# Mutating an antibody Fv against a Hymenobacteraceae acyltransferase

The target is an acyltransferase from Hymenobacteraceae, or possibly one domain of it. The site spans a loop near the N-terminus, a strand running into a turn, and the end of a helix, with exposed leucines among polar and charged residues.

Target sequence: MKIIEPATTEQFEQYYRLRYQALREPWGQPEGSERLDDDASAIHAMLMNDAGEAVGVCRLHLNTLQEGQLRLMGIRKDQQGKQLGNKLIRYLEERARALGAERMTLEARDYAVNFYRRNGYEVVEKTYLLFGSIQHYRMAKQL

Starting Fv: VH: QVQLQESGPGLVKPSQTLSLTCSFSGFSYIDRKAIWGWIRQPSGKGLEWLAYILNEELLVYNPSLKSRLTISKDTSKNQVSLKITSVTAADTAVYFCARAEGRKLAYWGQGTLVTVSS VL: DIQMTQSTSSLSASVGDRVTITCRASQRINDRLAWYQQKPGKAVKLLIYYASNLQSGVPSRFSGSGSGTDYTLTISSLQQEDFATYFCQQFSDDSVTFGQGTKLEIK

A model of the two together, with the target as the first chain:
């Protein structure tokens, strides 16, 4: 498996399809809800299997020159539980270090808090409720 | 190899707007998502940082000059631009663009002299 | 608003000398300090980052040390091509500031 930063139209199509399927579709959200206004400014990472299929996605942006933020981690359903999200986190943390970031933050869905703890993140505060049902927690890590 | 070249007007009259462009080449798609900066040096004096830009969502100005500075980036043209409004003789300097690696200024252009004079 | 002071503006030395250039920050900067070399008509070169890390391609005779507010650049055996002006720079917060420079001249 390898990580790429999508660059072509076809690569972005795979990227956004997986983001939708993992993070929006299960909660009945419409097509297009997987796109953010600031995606053009973000760094996107896509985990590819040996068959050239996307199995994981995540994005990085900087809140400040010292602080990066991970958003929209999604793993293909049949690939969950294989610790593939760790690979995306490590890749984007190194990308953030290369830009000069000294810390990372994220908004974890309640069911993902322990996954991020295993990757060295700590809960900072309870934040918001997504789709009326998914509690989020701000988590942070020093790089 | 990374290559940076500053371009500017040479001479600007007081009260006008100074416009500078930095053209960069030899960069990959990933490198276009790097941090770029502007630094200046008045004759016989030290270096003064002016601005950094990553993208339209993250740009930082020297606080003492913030009201007069505008930085922008056009990745389709491989260019970073700086404008300084209401110039005076104190803005006479060599102007450098630079590419940052991790908050350090790893690559610098050779600079372009701008003189502010009547 | 962190001020960087290089107390020596000019320094004379000979090829083969050990040279030390100092830089003081107005507050603690946690090793967020870089050193640069400037020669007339040439692009500025990064030498040292995070106080002590040697930039790729920089000769090993250059080294950096210090902590807190006090930092030094050392050239262990000066070469002809090392005559230049040297600047320190802090990057502890969103702003950046430079020292005024130390010009190293041939004796």
């Amino acid at each position: 498996m390898k990580i790429i930063e999508p660059a072509t139209t076809e690569q972005f199509e795979q990227y956004y399809r997986l983001r939708y399927q993992a993070l929006r579709e299960p909660w009945g959200q419409p097509e297009g809800s997987e796109r953010l206004d600031d995606d053009a400014s973000a760094i996107h990472a896509m985990l590819m299997n040996d068959a050239g299929e996307a199995v994981g996605v995540c994005r990085l942006h900087l809140n400040t020159l010292q602080e990066g933020q991970l958003r929209l981690m999604g793993i293909r359903k049949d690939q969950q539980g294989k610790q593939l999200g760790n690979k995306l986190i490590r890749y984007l943390e190194e990308r953030a270090r290369a830009l000069g970031a000294e810390r990372m933050t994220l908004e974890a869905r309640d069911y993902a808090v322990n996954f991020y703890r295993r990757n060295g993140y700590e809960v900072v505060e309870k934040t918001y409720l997504l789709f009326g049902s998914i509690q989020h927690y701000r988590m942070a890590k020093q790089l | 190899q990374v290559q940076l070249q500053e371009s500017g007007p040479g001479l600007v009259k007081p009260s006008q707007t100074l416009s500078l462009t930095c053209s960069f080449s030899g960069f990959s798609y990933i490198d276009r998502k790097a941090i770029w900066g502007w630094i200046r040096q008045p004759s016989g004096k030290g270096l003064e940082w002016l601005a950094y830009i990553l993208n339209e969502e993250l740009l930082v100005y020297n606080p003492s000059l913030k009201s007069r500075l505008t930085i922008s980036k056009d990745t389709s043209k491989n260019q970073v631009s700086l404008k300084i409004t209401s110039v005076t003789a104190a803005d006479t300097a060599v102007y450098f663009c630079a590419r940052a690696e991790g908050r350090k200024l790893a690559y610098w252009g050779q600079g372009t002299l701008v003189t502010v004079s009547s | 608003d962190i001020q960087m002071t290089q107390s020596t503006s000019s320094l004379s030395a000979s090829v083969g000398d050990r040279v030390t250039i100092t830089c003081r920050a107005s507050q603690r900067i946690n090793d967020r300090l870089a050193w640069y070399q400037q020669k007339p008509g040439k692009a500025v070169k990064l030498l040292i980052y995070y106080a002590s890390n040697l930039q790729s391609g920089v000769p090993s005779r250059f080294s950096g040390s210090g902590s807190g507010t006090d930092y030094t650049l050392t050239i262990s055996s000066l070469q002809q091509e090392d005559f230049a002006t040297y600047f320190c720079q802090q990057f502890s917060d969103d702003s950046v500031t430079f020292g005024q420079g130390t010009k190293l001249e041939i004796k």

All structures and effects on binding described here come from computation, with no experiment behind them. Antibody residues are labelled HC (heavy chain) or LC (light chain), and unlabelled residues belong to the target. Numbering is sequential along each chain.

At the start, CDR-H1 reaches Glu5, Ala7, Arg95 and Leu99, while CDR-H2 covers Ser41, Leu62, Thr64 and Leu65. CDR-H3 makes a backbone hydrogen bond to Ala98, and the light chain meets Gln66 and Glu102.

## CDR-H3 and CDR-L3

Trial 1 combines HC Ala100Arg with LC Asp94Ser and is predicted to improve binding. The alanine has no stable contact, whereas the longer arginine just reaches Leu65, Leu99 and Gly100. The serine only grazes Gln66, giving up the aspartate's hydrogen bond. A more positive binder may suit the helix end and nearby Glu102, but neither mutation is tested alone. Both are carried forward as the current lead.

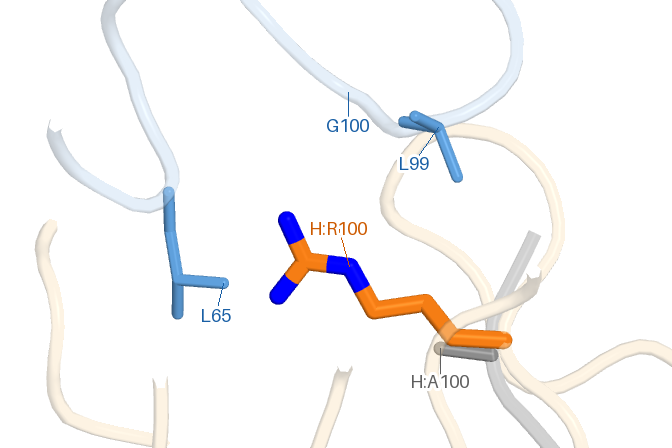
HC Ala100Arg beside Leu65, Leu99 and Gly100, with the old side chain gray, the new one orange and target residues blue. Throughout, dashed lines are the polar contacts of just the one model drawn; only those that persist from model to model count as bonds in the text.

## CDR-H1 and CDR-H2

Trial 2, HC Tyr29Met with HC Leu58Tyr, ranks far lower. Methionine loses the ring's contact with Ala7. HC Leu58 nestles against Leu62, Thr64 and Leu65, but tyrosine keeps only Leu62. Packing thins in two places, and either could be responsible.

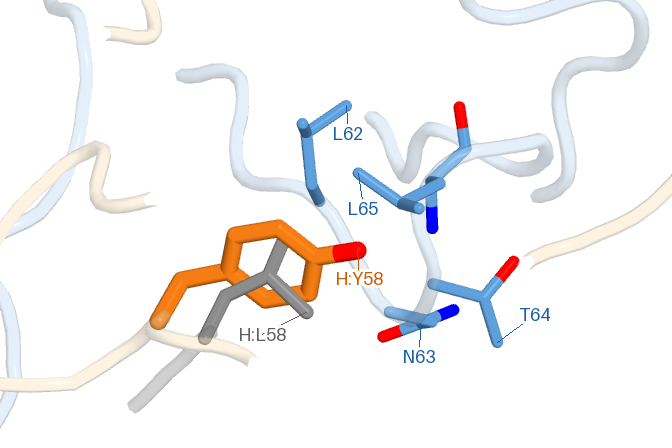
HC Leu58Tyr with target residues Leu62 through Leu65.

In trial 3, HC Ile30Tyr and HC Ala34Trp leave predicted affinity about unchanged. The tyrosine keeps the backbone hydrogen bond to Arg95 and adds a bond to the Glu5 backbone, but loses isoleucine's packing against Arg95. Tryptophan rests on Ala98 and Leu99, where alanine only brushes Leu99. The added contacts bring no net gain, so neither mutation is kept.

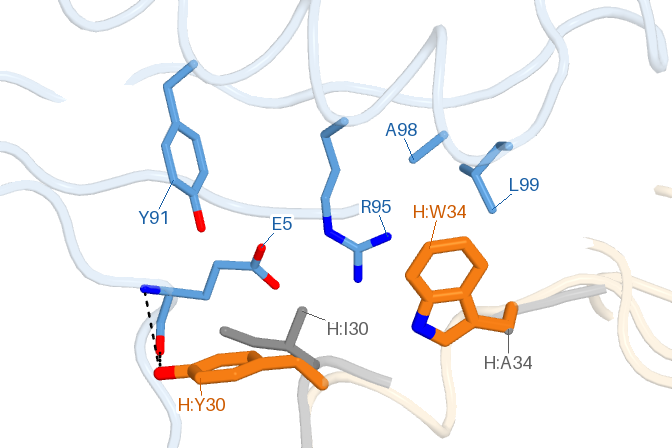
HC Ile30Tyr and HC Ala34Trp near Glu5, Tyr91, Arg95, Ala98 and Leu99.

With HC Asn55Asp and HC Leu58Tyr in trial 4, predicted affinity decreases sharply. Asparagine hydrogen-bonds to the Ser41 backbone, and aspartate, lacking the amide donor, loses that bond. The tyrosine now bonds to the Leu62 backbone and touches Asn63, but again leaves Thr64 and Leu65.

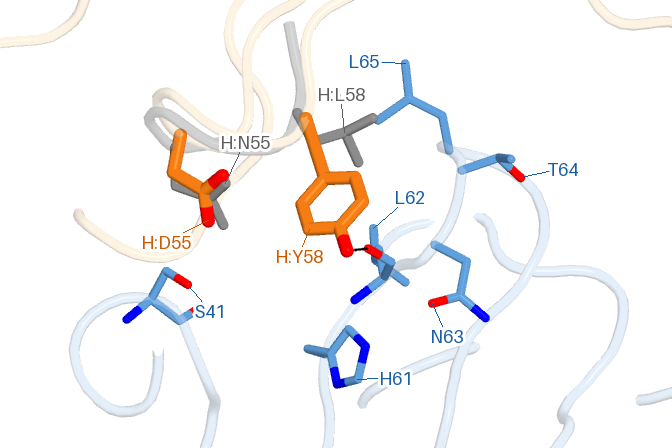
HC Asn55Asp and HC Leu58Tyr near Ser41 and His61 through Leu65.

## Around Leu99 and the helix end

Trial 5 pairs HC Ile35Met with LC Ser94Tyr and ranks far below the current lead. HC Ile35 bridges Leu65 and Leu99, while LC Ser94 lies at the edge of Gln66. The variant cannot be placed reliably on the target, so a poor fit of flexible methionine or bulky tyrosine is only a guess.

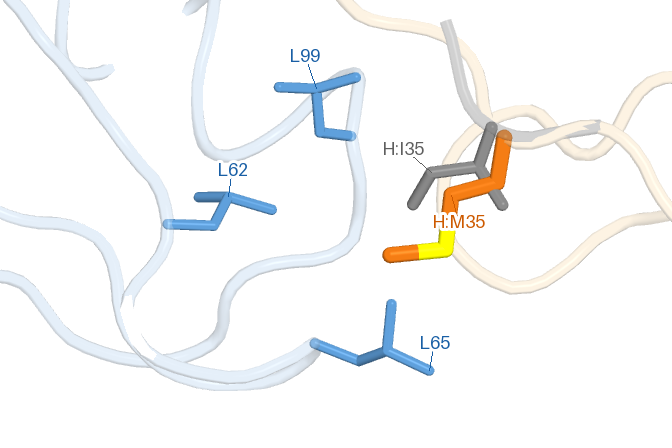
HC Ile35Met, laid onto the current lead's pose, beside Leu62, Leu65 and Leu99.

HC Tyr29Pro and HC Arg100Leu, in trial 6, are predicted to impair binding severely. Neither new residue holds a contact, so the tyrosine's packing against Ala7 and the arginine's light touch at the helix end both disappear. HC Arg103 also leaves Gly100. Proline may additionally distort CDR-H1 by restricting its backbone.

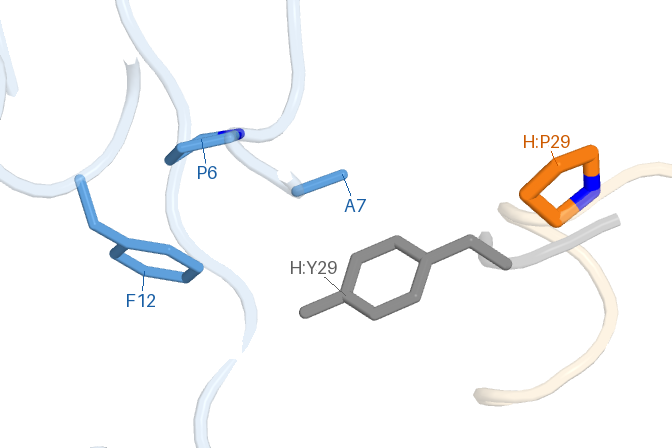
HC Tyr29Pro next to Pro6, Ala7 and Phe12.

The trial 7 variant, HC Ile35Leu with HC Arg100Ile, is predicted to bind more weakly. The leucine retains Leu99 but loses Leu65, as HC Leu58 and HC Val60 also come away from Leu65. HC Ile100 finds no steady partner. HC Arg103 gains contact with Leu65, and new hydrogen bonds form to Arg95 and Gly100, apparently without compensating. Even the branching of a side chain may matter in this hydrophobic cluster.

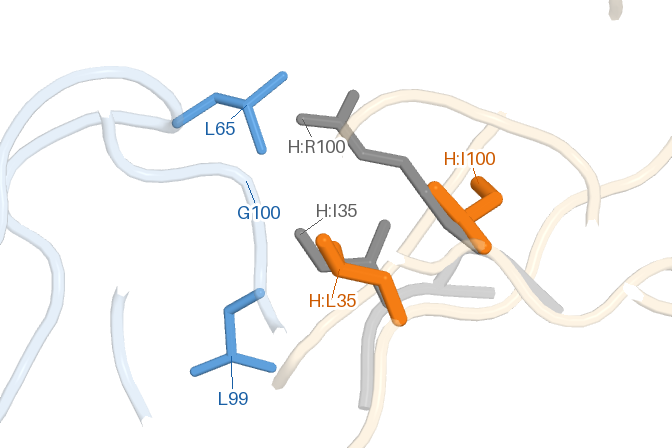
HC Ile35Leu and HC Arg100Ile with Leu65, Leu99 and Gly100.

Trial 8 introduces HC Gly102Leu and LC Arg32His, and predicted affinity decreases steeply. In the current lead, the glycine bonds backbone to backbone with Ala98, and the arginine forms a salt bridge with Glu102. The variant has no dependable model. Leucine might crowd the close backbone approach, and a shorter, mostly neutral histidine is a poor substitute in a salt bridge.

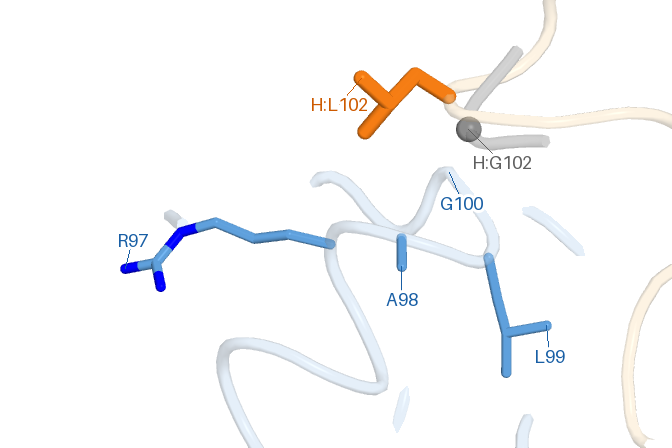
HC Gly102Leu beside target residues Arg97 through Gly100.

## The Leu62 and Leu65 patch and its surroundings

Trial 9, HC Lys33Gly plus HC Leu58Ile, ranks much lower. The lysine only skims Ala42, Ile43, Arg95 and Leu99, whereas the leucine sits against Leu62, Thr64 and Leu65. The new binding geometry is uncertain. Glycine could loosen the loop, or the β-branched isoleucine could fit the strand poorly.

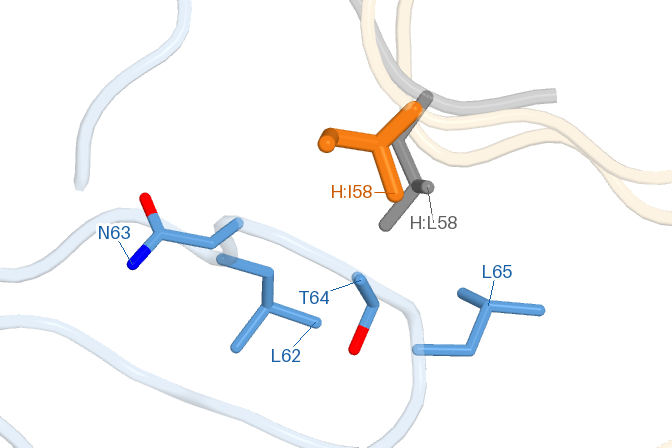
HC Leu58Ile facing Leu62, Asn63, Thr64 and Leu65.

In trial 10, HC Ile30Thr and HC Ile35Met are predicted to impair binding greatly. HC Ile30 lies against Glu5 and Arg95, and threonine would offer them less nonpolar surface. No trustworthy complex emerges, just as in trial 5. That casts suspicion on the shared methionine between Leu65 and Leu99, without isolating it.

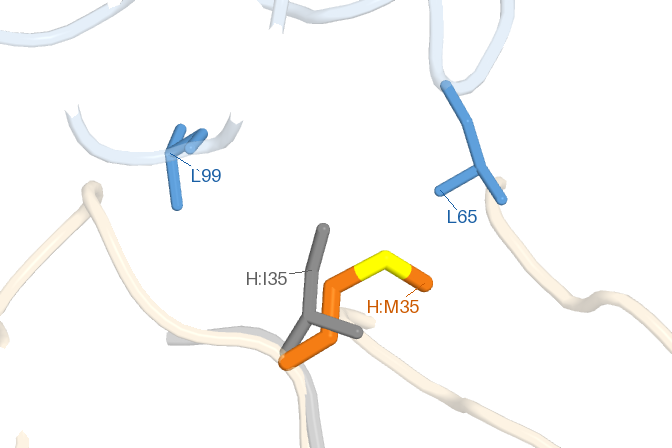
HC Ile35Met, superimposed on the current lead's pose, with Leu65 and Leu99.

Trial 11 brings HC Leu54Tyr and HC Leu59Lys, and predicted affinity increases. The tyrosine keeps Leu62 and extends to Leu99, and HC Tyr52 gains contact with Leu65, although HC Asn55 lets go of Ser41. Neither residue at HC position 59 has a steady target contact, so any effect there is probably indirect. Both mutations enter the current lead.

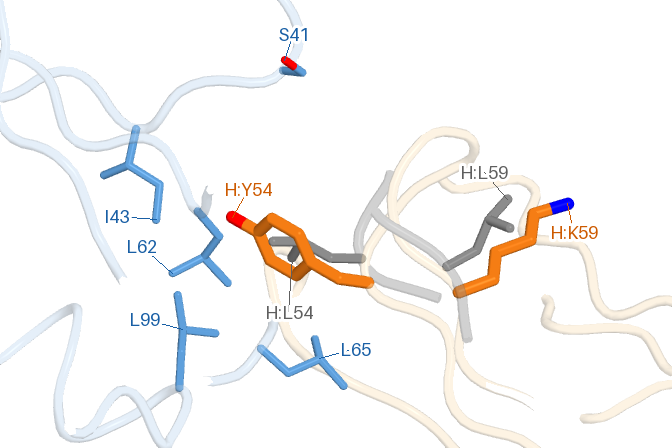
HC Leu54Tyr and HC Leu59Lys, shown with Ser41, Ile43, Leu62, Leu65 and Leu99.

Trial 12 combines the reversion HC Tyr54Leu with LC Ser95Val and ranks higher still. The leucine now reaches both Leu62 and Leu99, so that coverage does not require a ring. HC Asn55 regains Ser41, and HC Lys33 trades a hydrogen bond to the Ala42 backbone for a salt bridge with Glu5. LC position 95 makes no stable contact before or after, leaving its role unexplained. This variant becomes the current lead, with HC Lys59 retained.

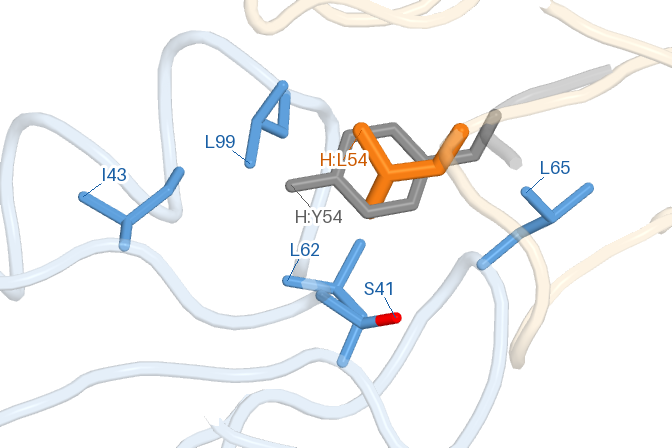
HC Tyr54Leu among Ser41, Ile43, Leu62, Leu65 and Leu99.

## From the N-terminal loop to the central leucines

HC Tyr29Val and HC Glu57Ser make up trial 13, which is predicted to bind more weakly. In the current lead, HC Tyr29 lies along Glu5, Pro6 and Ala7 and hydrogen-bonds to the Pro6 backbone. Valine does none of this, and Glu5 also loses its packing with HC Ile30 and its salt bridge with HC Lys33. The serine hardly reaches Ser41, against which the glutamate rests.

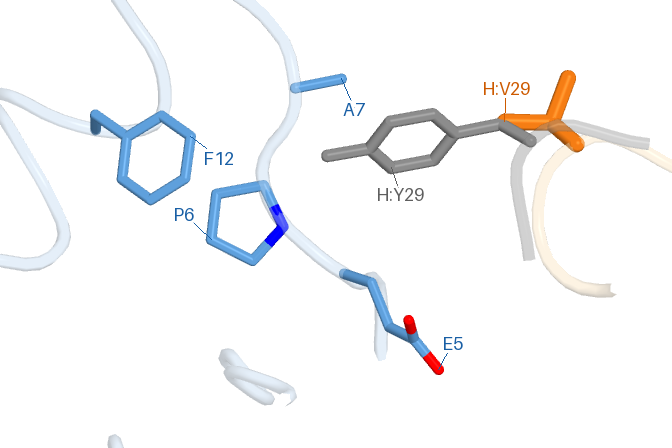
HC Tyr29Val alongside Glu5, Pro6, Ala7 and Phe12.

Trial 14, HC Leu58Tyr with HC Glu101Phe, ranks far lower. The glutamate has only a glancing contact with Ala98, while the leucine covers Leu62, Thr64 and Leu65. The variant's placement is too uncertain to interpret, but every variant carrying HC Tyr58 drops heavily, suggesting that it fits poorly.

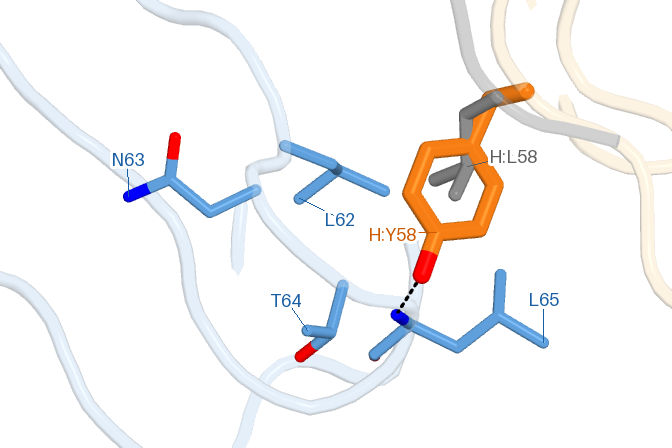
HC Leu58Tyr opposite Leu62, Asn63, Thr64 and Leu65.

For HC Ile35Trp and HC Gly102Glu in trial 15, predicted affinity decreases greatly. Tryptophan keeps Leu65, adds Leu62 and Leu99, and bonds to the Leu99 backbone. Glutamate preserves the backbone bond to Ala98 and adds one to Gly100. However, HC Tyr52 and HC Leu58 both lose Leu65. The large ring may displace its neighbours, and a negative charge near Glu102 may be costly.

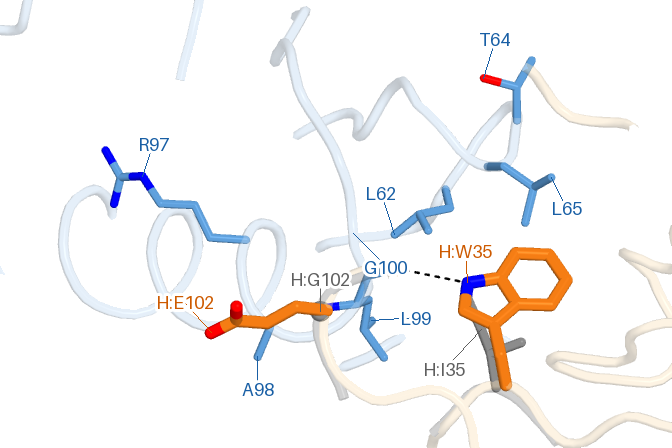
HC Ile35Trp and HC Gly102Glu with Leu62, Thr64, Leu65 and Arg97 through Gly100.

Trial 16 pairs HC Tyr29Ser with HC Leu58Phe and is predicted to impair binding. Serine loses the tyrosine's hold on Glu5, Pro6 and Ala7, while phenylalanine keeps the same partners as leucine. The missing tyrosine is thus the likelier cause, though the phenylalanine is not shown to be harmless.

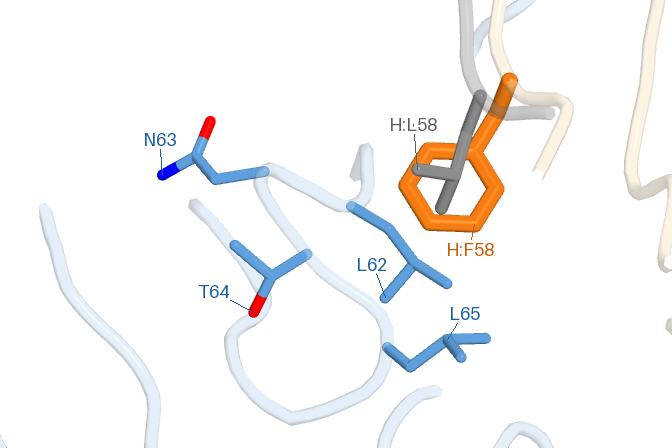
HC Leu58Phe against target residues Leu62 through Leu65.

## The whole interface

The best design comes from trial 12 and is predicted to bind far more tightly than the start. It carries HC Leu59Lys, HC Ala100Arg, LC Asp94Ser and LC Ser95Val.

Final Fv: VH: QVQLQESGPGLVKPSQTLSLTCSFSGFSYIDRKAIWGWIRQPSGKGLEWLAYILNEELKVYNPSLKSRLTISKDTSKNQVSLKITSVTAADTAVYFCARREGRKLAYWGQGTLVTVSS VL: DIQMTQSTSSLSASVGDRVTITCRASQRINDRLAWYQQKPGKAVKLLIYYASNLQSGVPSRFSGSGSGTDYTLTISSLQQEDFATYFCQQFSDSVVTFGQGTKLEIK

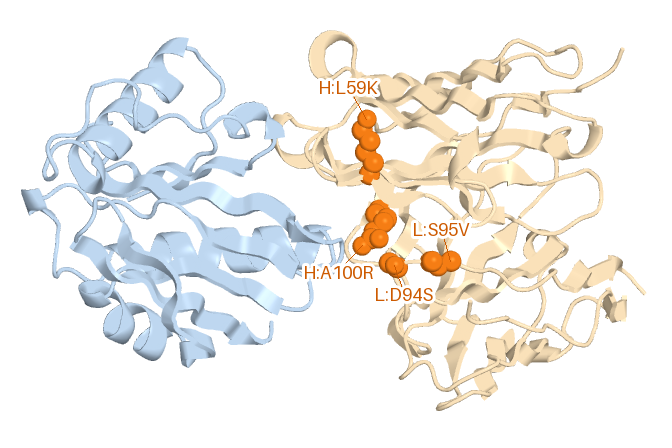
The final complex, with the target pale blue, the binder pale orange and side chains that differ from the start as orange spheres.

Because the mutations come in pairs, preferences at single positions are inferences. The predictions favor medium-sized aliphatic side chains over Leu62, Leu65 and Leu99: HC Ile35, HC Leu54 and HC Leu58, supported by HC Tyr52 and HC Val60. At the N-terminal loop they favor HC Tyr29, which offers both a ring and a hydrogen bond, beside HC Ile30 and HC Lys33.

Around this core, the favored design presents the amide of HC Asn55 to Ser41 and the backbone of HC Gly102 to Ala98. Positive charge surrounds the helix end, where HC Arg100 bonds to the Leu99 backbone and both HC Arg103 and LC Arg32 pair with Glu102.

The predictions argue against replacing HC Tyr29 or HC Ile35, putting tyrosine at HC position 58, or removing positive charge near the helix end. They also discourage bulk that gains contacts of its own while pulling neighbouring residues off Leu65.